# Tuning a minibinder against the PrpR N-terminal domain

The starting design is a helical minibinder of 89 residues, set against a PrpR N-terminal domain-containing protein from Pseudomonas.

Target: MRPPLSQVVVLVSHLQRPRQRSRLASLVAGLAAGYPDVHIEVLDTSVSEALQTARDLEQRGKADVFVCAGATAAYLRRHLARPVLTMRVGGGDLLRALEQAREHSSHVALLSYNRIDRDLQAMRTLFTVQVHQVAYTILEEARQAVLEVARLGCRSIIGSSTVVELAEQAGLSGIAEAITRIPGSSGWFEA

Starting design: MEEEEEDEEEEEEAREELEQLKESFEREMERLAEELKGADAEEAEEVRERMRSKFNLYYLVFRIFFADVEDIQEGFDRDLRSIYREYSQ

Backbone model:
């Protein structure tokens, strides 16, 4: 039996807005259009179910590479045989997320994997919203960060899809960052 | 300028992910190269098509998800192409 086509599986925690899942899927599909032998699938999975979902795909030969949010990626990487890559967010998608957040609140939290965004912190006087940045490295720290920013009065939380799921579990509004670093990708692969 | 220390930590994590990706690609190419040894002409063409598909997948993933790691990109590009050329004959 021949193996399936080459597959990238993007694992995204449940998003409150189906439109954001569709936007990510459309973006990924556009990137893959120049590579007809590559199939990219976006799967909506809970933080608690991500490992079992990924293992099931591995066992069935349905995944060559996984992509997911930072803390989840770090966790899965320790338990899977296939490569697990961390989604990275560019400044443009962060600005779009901030614009979306200020429509709902003037106090916004940004939960960032590994480190705070020093450029955003340096430029905070250019924004009309107060942004509270909290860094985390593991999922439990992300949960604690959600509780911390909620205690500070933040009602909107920007972060990865994992962060959005945690925020919604806490009764807060989550705003997902998107993949933004797609620098002329269709043209690059032809050179 | 203090951002240099945080950039080093992020680059170190990216290097680890890229190394895992490269090792995974090499294992896939090695496995497919073993299939070539026993293949007739039609089977060999199908295996080479799968090799190309795997190369395209790993290259696409690298270009999309590591675009901001410019100092590392050139080395990885060369390594990926070298592995592909070595095994795909």
């Amino acid at each position: 039996m021949r193996p399936p086509l080459s597959q990238v599986v993007v694992l995204v925690s449940h998003l409150q807005r189906p439109r954001q899942r569709s936007r990510l899927a459309s973006l990924v599909a556009g990137l893959a259009a120049g590579y007809p032998d590559v199939h990219i699938e976006v799967l909506d999975t809970s933080v608690s179910e991500a490992l079992q979902t990924a293992r099931d795909l591995e066992q069935r030969g349905k995944a060559d590479v996984f992509v997911c949010a930072g803390a989840t990626a770090a966790y899965l990487r320790r338990h899977l045989a296939r490569p697990v890559l961390t989604m990275r967010v560019g400044g443009g998608d962060l600005l779009r997320a901030l614009e979306q957040a200020r429509e709902h609140s003037s106090h916004v939290a940004l939960l960032s994997y590994n480190r705070i965004d020093r450029d955003l912190q340096a430029m905070r006087t250019l924004f009309t919203v107060q942004v509270h940045q909290v860094a985390y490295t593991i999922l439990e720290e992300a949960r604690q960060a959600v509780l911390e920013v909620a205690r500070l009065g933040c009602r909107s939380i920007i972060g990865s899809s994992t962060v959005v799921e945690l925020a919604e579990q806490a009764g807060l509004s989550g705003i997902a960052e998107a993949i933004t670093r797609i620098p002329g990708s269709s043209g690059w692969f032809e050179a | 300028m203090e951002e240099e220390e945080e950039d080093e930590e992020e680059e170190e994590e990216a290097r680890e992910e890229l190394e895992q990706l490269k090792e995974s690609f090499e294992r896939e190419m090695e496995r497919l190269a073993e299939e070539l040894k026993g293949a007739d002409a039609e089977e060999a063409e199908e295996v080479r098509e799968r090799m190309r598909s795997k190369f395209n997948l790993y290259y696409l993933v690298f270009r999309i998800f590591f675009a901001d790691v410019e100092d590392i990109q050139e080395g990885f590009d060369r390594d990926l192409r070298s592995i592909y050329r070595e095994y795909s004959q």

The binder's first helix runs past target R77, R82, R88, R115 and R118, offering them glutamates. Its second helix lays nonpolar side chains against target V8, Y35, V38, V65, V67 and L85.

All structures and binding outcomes here are computer predictions, with nothing measured. Each mutant is compared with its parent, the best design up to that point. Substitutions are always in the binder, and target residues are marked as such.

## 1. What do E17M and D68E do?

Together they are predicted to impair binding severely. Binder E17 forms salt bridges with target R77 and R88 and hydrogen bonds with target T86. Methionine only packs against target L85, T86 and P183, and the pose shifts. Position 68 merely grazes the target either way, so the lost polar network is the likelier cause.

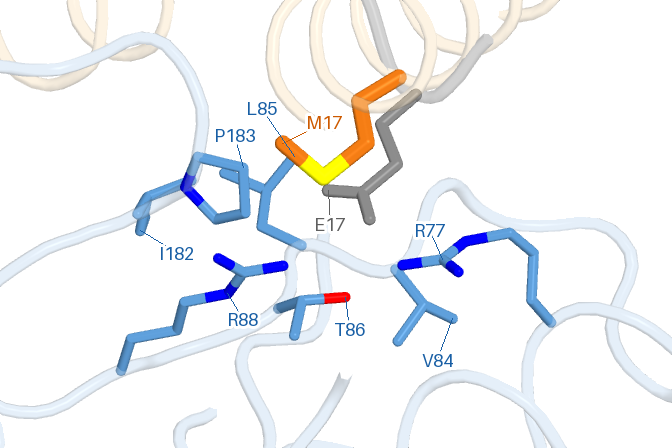
E17M beside target R77, T86 and R88, with the old side chain gray, the new one orange and target residues blue. Each close-up shows one of several predicted models, with close polar atoms joined by dashes; the text follows the consensus of the predictions, so the two can differ.

## 2. How does the design respond to S24I and S53D?

Predicted binding drops sharply, and no reliable pose emerges. In the parent, S24 hydrogen-bonds to target R82, and S53 to target S6 and the backbone of target D37. Isoleucine cannot form such a bond, and aspartate may be repelled by target D37.

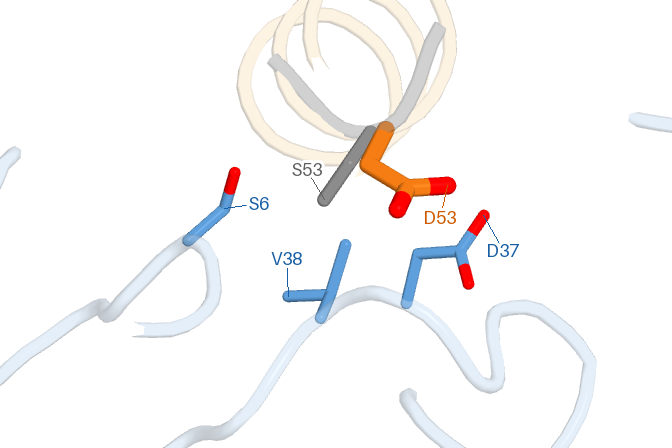
S53D laid onto the parent's pose, near target S6 and D37.

## 3. What follows from R50F, S53Y and Y59H?

This mutant is a poorer predicted binder. Binder F50 gains packing on target P3 and P4, but Y53 loses the serine's hydrogen bonds and H59 gives up the tyrosine's contact with target F189. The losses seem to outweigh the gain.

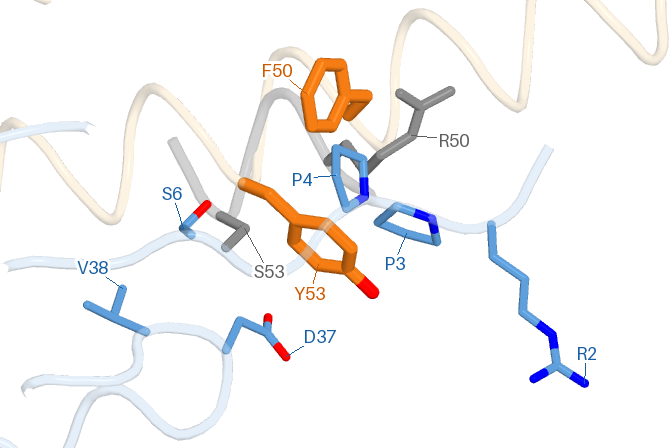
S53Y and R50F with target P3, P4, S6 and D37.

## 4. What is the effect of Y58V and L60K?

The pair is predicted to be strongly deleterious, leaving the pose uncertain. Binder Y58 packs on target V65 and hydrogen-bonds to target R82, a reach valine lacks. L60 rests on target A32, Y35 and V38, where burying lysine's charge would probably be costly.

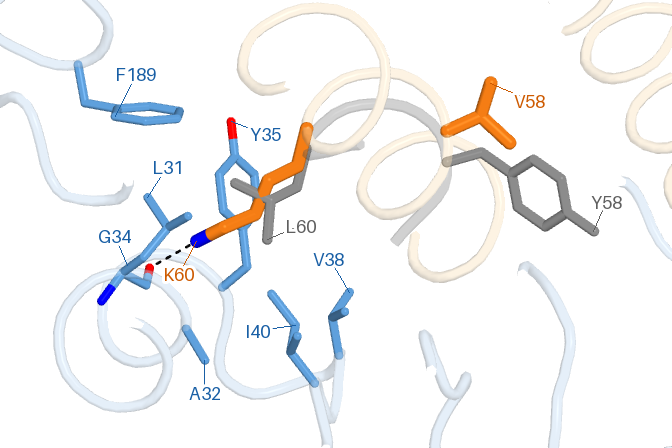
L60K and Y58V, shown with target A32, Y35 and V38.

## 5. How do E6Q and E43P fare?

They are predicted to improve binding, and the mutant becomes the parent. Binder Q6 still packs on target R118 but loses the glutamate's salt bridges to target R115 and R118. Position 43 has no steady contact before or after. The contacts do not explain the gain.

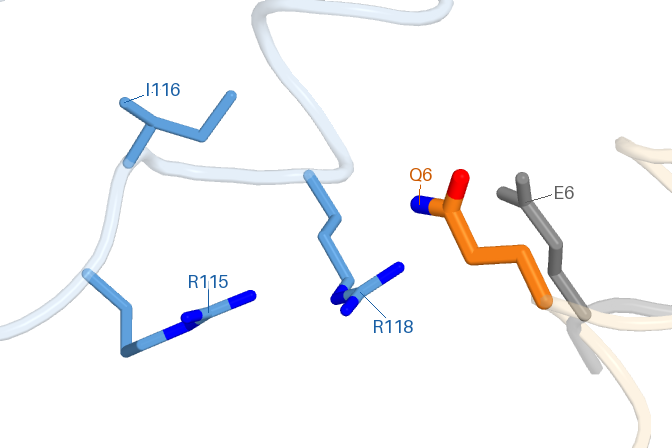
E6Q beside target R115 and R118.

## 6. What happens with L21F, N56I and L57G?

The trio is predicted to boost binding, and all three carry forward. Binder F21 extends the packing from target P83 to V65 and L85. I56 reaches target V38 and F189 as well as Y35, suiting that nonpolar patch better than asparagine. Glycine gives up the leucine's broad contact around target V8, perhaps letting the helix settle differently; the credit cannot be divided.

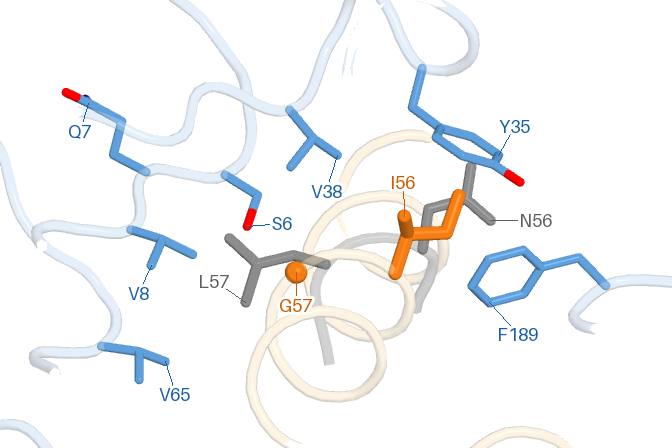
L57G and N56I near target V8, Y35, V38 and F189.

## 7. What comes of E13S, I56L, R63V and F65E?

This is a far poorer predicted binder, with no dependable pose. In the parent, E13 hydrogen-bonds to target N114, I56 lies on the target Y35 patch and R63 packs on target W188. Binder F65 nestles among target V10, V67, M87 and I179, so a charge there is the leading suspect.

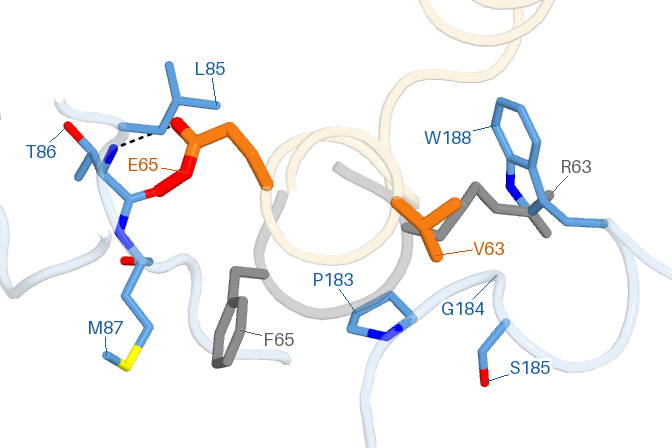
F65E and R63V with target M87, P183 and W188.

## 8. What do A14V, Y59R and F66Y change?

They are predicted to diminish binding. Binder positions 14 and 66 keep much the same contacts. R59 gains a hydrogen bond to the backbone of target W188 but, like histidine earlier, loses target F189. Binder F55 and I56 lose that ring too, and E17 loses its bridge to target R88. Tyrosine at 59 may help organize the aromatic packing.

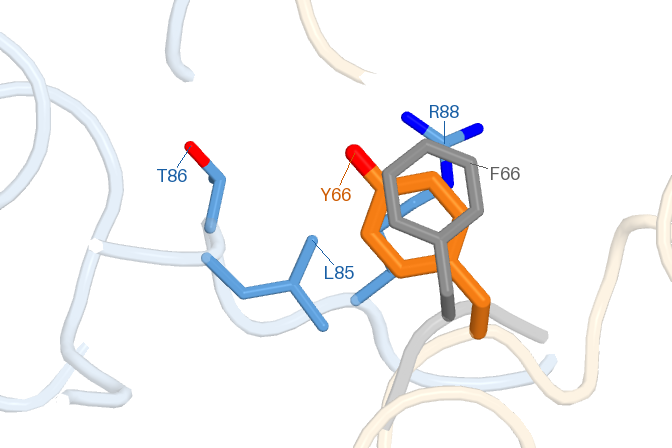
F66Y beside target L85 and R88.

## 9. How does the interface take D7N and E17L?

Binding is predicted to suffer greatly, and the model finds no convincing pose. Both substitutions remove an acid: binder D7 pairs with target R118, and E17 with target R77 and R88. As with methionine, a nonpolar residue at 17 presumably cannot satisfy these polar surroundings.

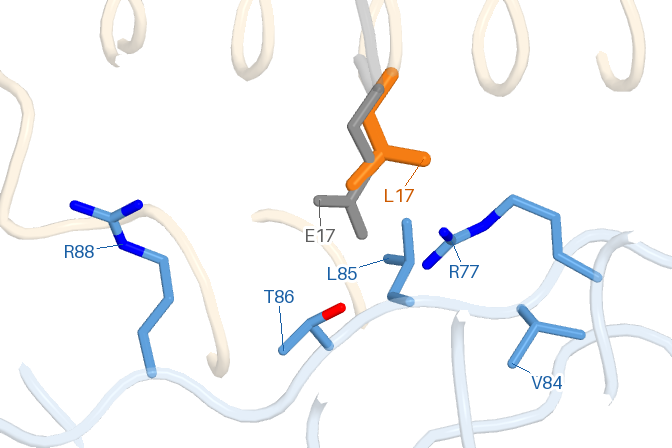
E17L among target R77, T86 and R88.

## 10. What results from D7E, K54E, F66Y and R81G?

The set is predicted to be highly deleterious, with the pose unresolved. Binder K54 forms a salt bridge with target D64, so reversing its charge probably brings repulsion. Glycine also removes the side chain of binder R81, which hydrogen-bonds to the backbone of target W188. The other two substitutions are chemically milder.

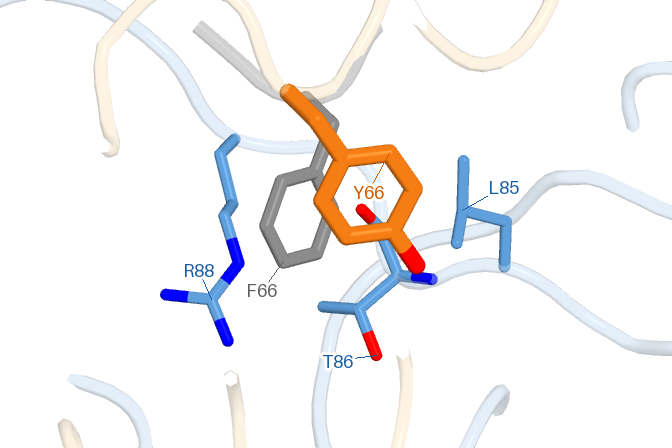
F66Y laid onto the parent's pose, near target L85 and R88.

## 11. What about A14L, R50Q, R52E and F65M?

These are predicted to impair binding heavily. Binder M65 keeps target V67 and touches L85, but loses the phenylalanine's contacts with target V10, M87 and I179, suggesting an underfilled pocket. Q50 moves from target L5 to P3 and P4, while positions 14 and 52 make little contact either way.

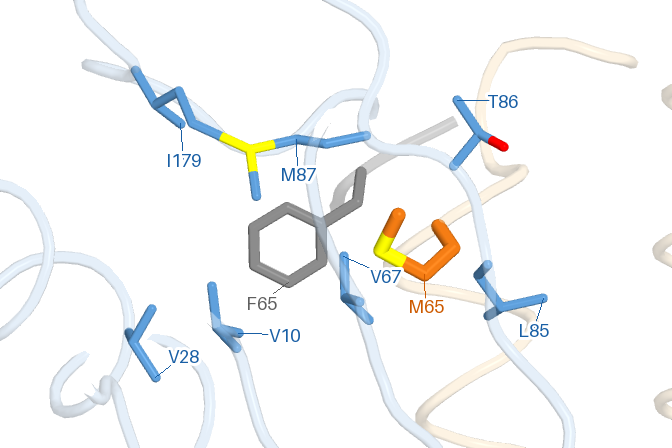
F65M with target V10, V67, M87 and I179.

## 12. What do Q20L, F21L, R50H and L60I bring?

The combination is predicted to be beneficial and becomes the parent. Binder L20 packs on target R77, which glutamine only brushed, and H50 adds a hydrogen bond to the backbone of target L5. The restored L21 holds target V65 and L85. I60 keeps target F189 and trades L31, Y35 and W188 for I40. Any of these could contribute.

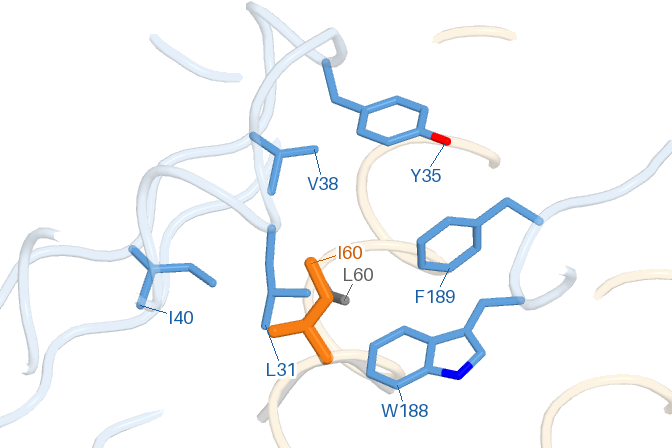
L60I near target L31, Y35, I40 and F189.

## 13. How do E3Q, R52M and F66W play out?

The result is a poorer predicted binder. Q3 removes a like-charge encounter with target D119, and W66 keeps the packing on target L85 and R88. However, M52 loses the arginine's hydrogen bond to the backbone of target F189, and binder H50 and K54 lose contacts with target L5. That loosening may explain the decline.

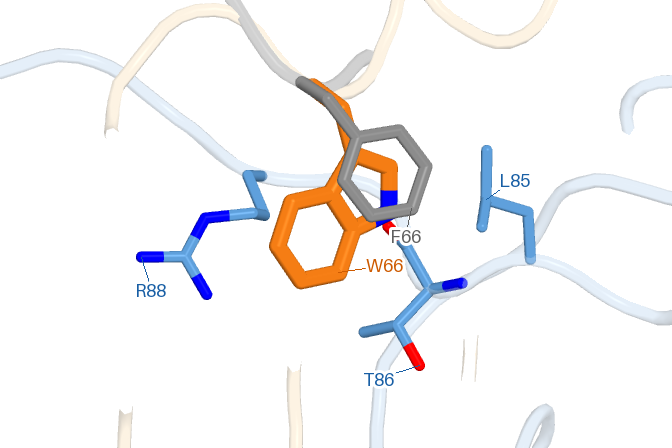
F66W beside target L85 and R88.

## 14. What is the effect of E9N, E17D and L21F?

They are predicted to diminish binding drastically, and no trustworthy pose remains. Binder E9 hardly meets the target, and F21 was tolerated in an earlier parent, which points toward D17. Aspartate keeps the charge but may be too short to span target R77, T86 and R88.

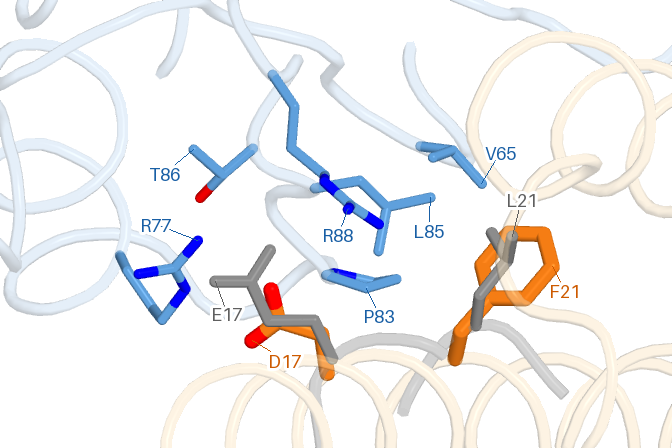
E17D and L21F with target V65, R77, T86 and R88.

## 15. What happens with S24Q, I56F, Y58D and F65W?

This mutant is a much poorer predicted binder and lacks a settled pose. Three substitutions enlarge residues already packed against the target: binder S24 on target P83, I56 on target Y35, V38 and F189, and F65 in its pocket. Crowding is plausible, as is repulsion between binder D58 and target D64.

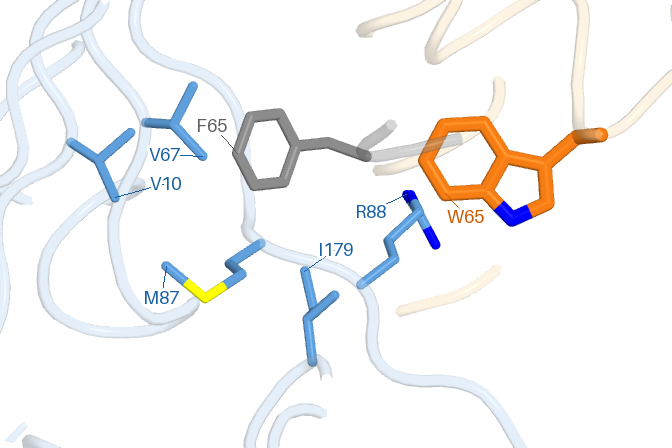
F65W laid onto the parent's pose, among target V10, V67, M87 and I179.

## What does this target want from a binder?

The best design is mutant 12, a far better predicted binder than the start, with a confidently modelled interface. It carries E6Q, Q20L, E43P, R50H, N56I, L57G and L60I.

Final design: MEEEEQDEEEEEEAREELELLKESFEREMERLAEELKGADAEPAEEVREHMRSKFIGYYIVFRIFFADVEDIQEGFDRDLRSIYREYSQ

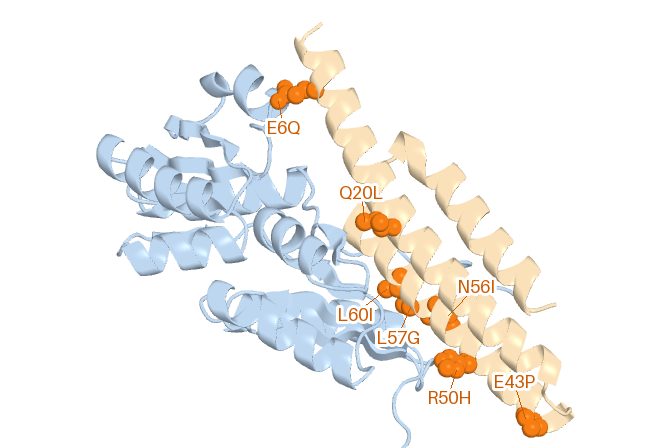
The final complex, with the target pale blue, the binder pale orange and side chains that differ from the start as orange spheres.

Substitutions always came in groups, so preferences at single positions are inferences. On the first helix, the predictions favor glutamate at binder position 17, with the charge and length to link target R77, T86 and R88, and leucines at 20 and 21 beside it.

On the second helix, they favor phenylalanine at 65 for the pocket of target V10, V67, M87 and I179. Isoleucines at 56 and 60 and tyrosine at 59 suit the surface around target F189. Near target L5, S6 and D64, they favor histidine at 50, a small serine at 53, lysine at 54 and tyrosine at 58.

The predictions argue against charges at binder positions 60 and 65, acids facing target D37 or D64, and any of the replacements tried for binder E17 or F65.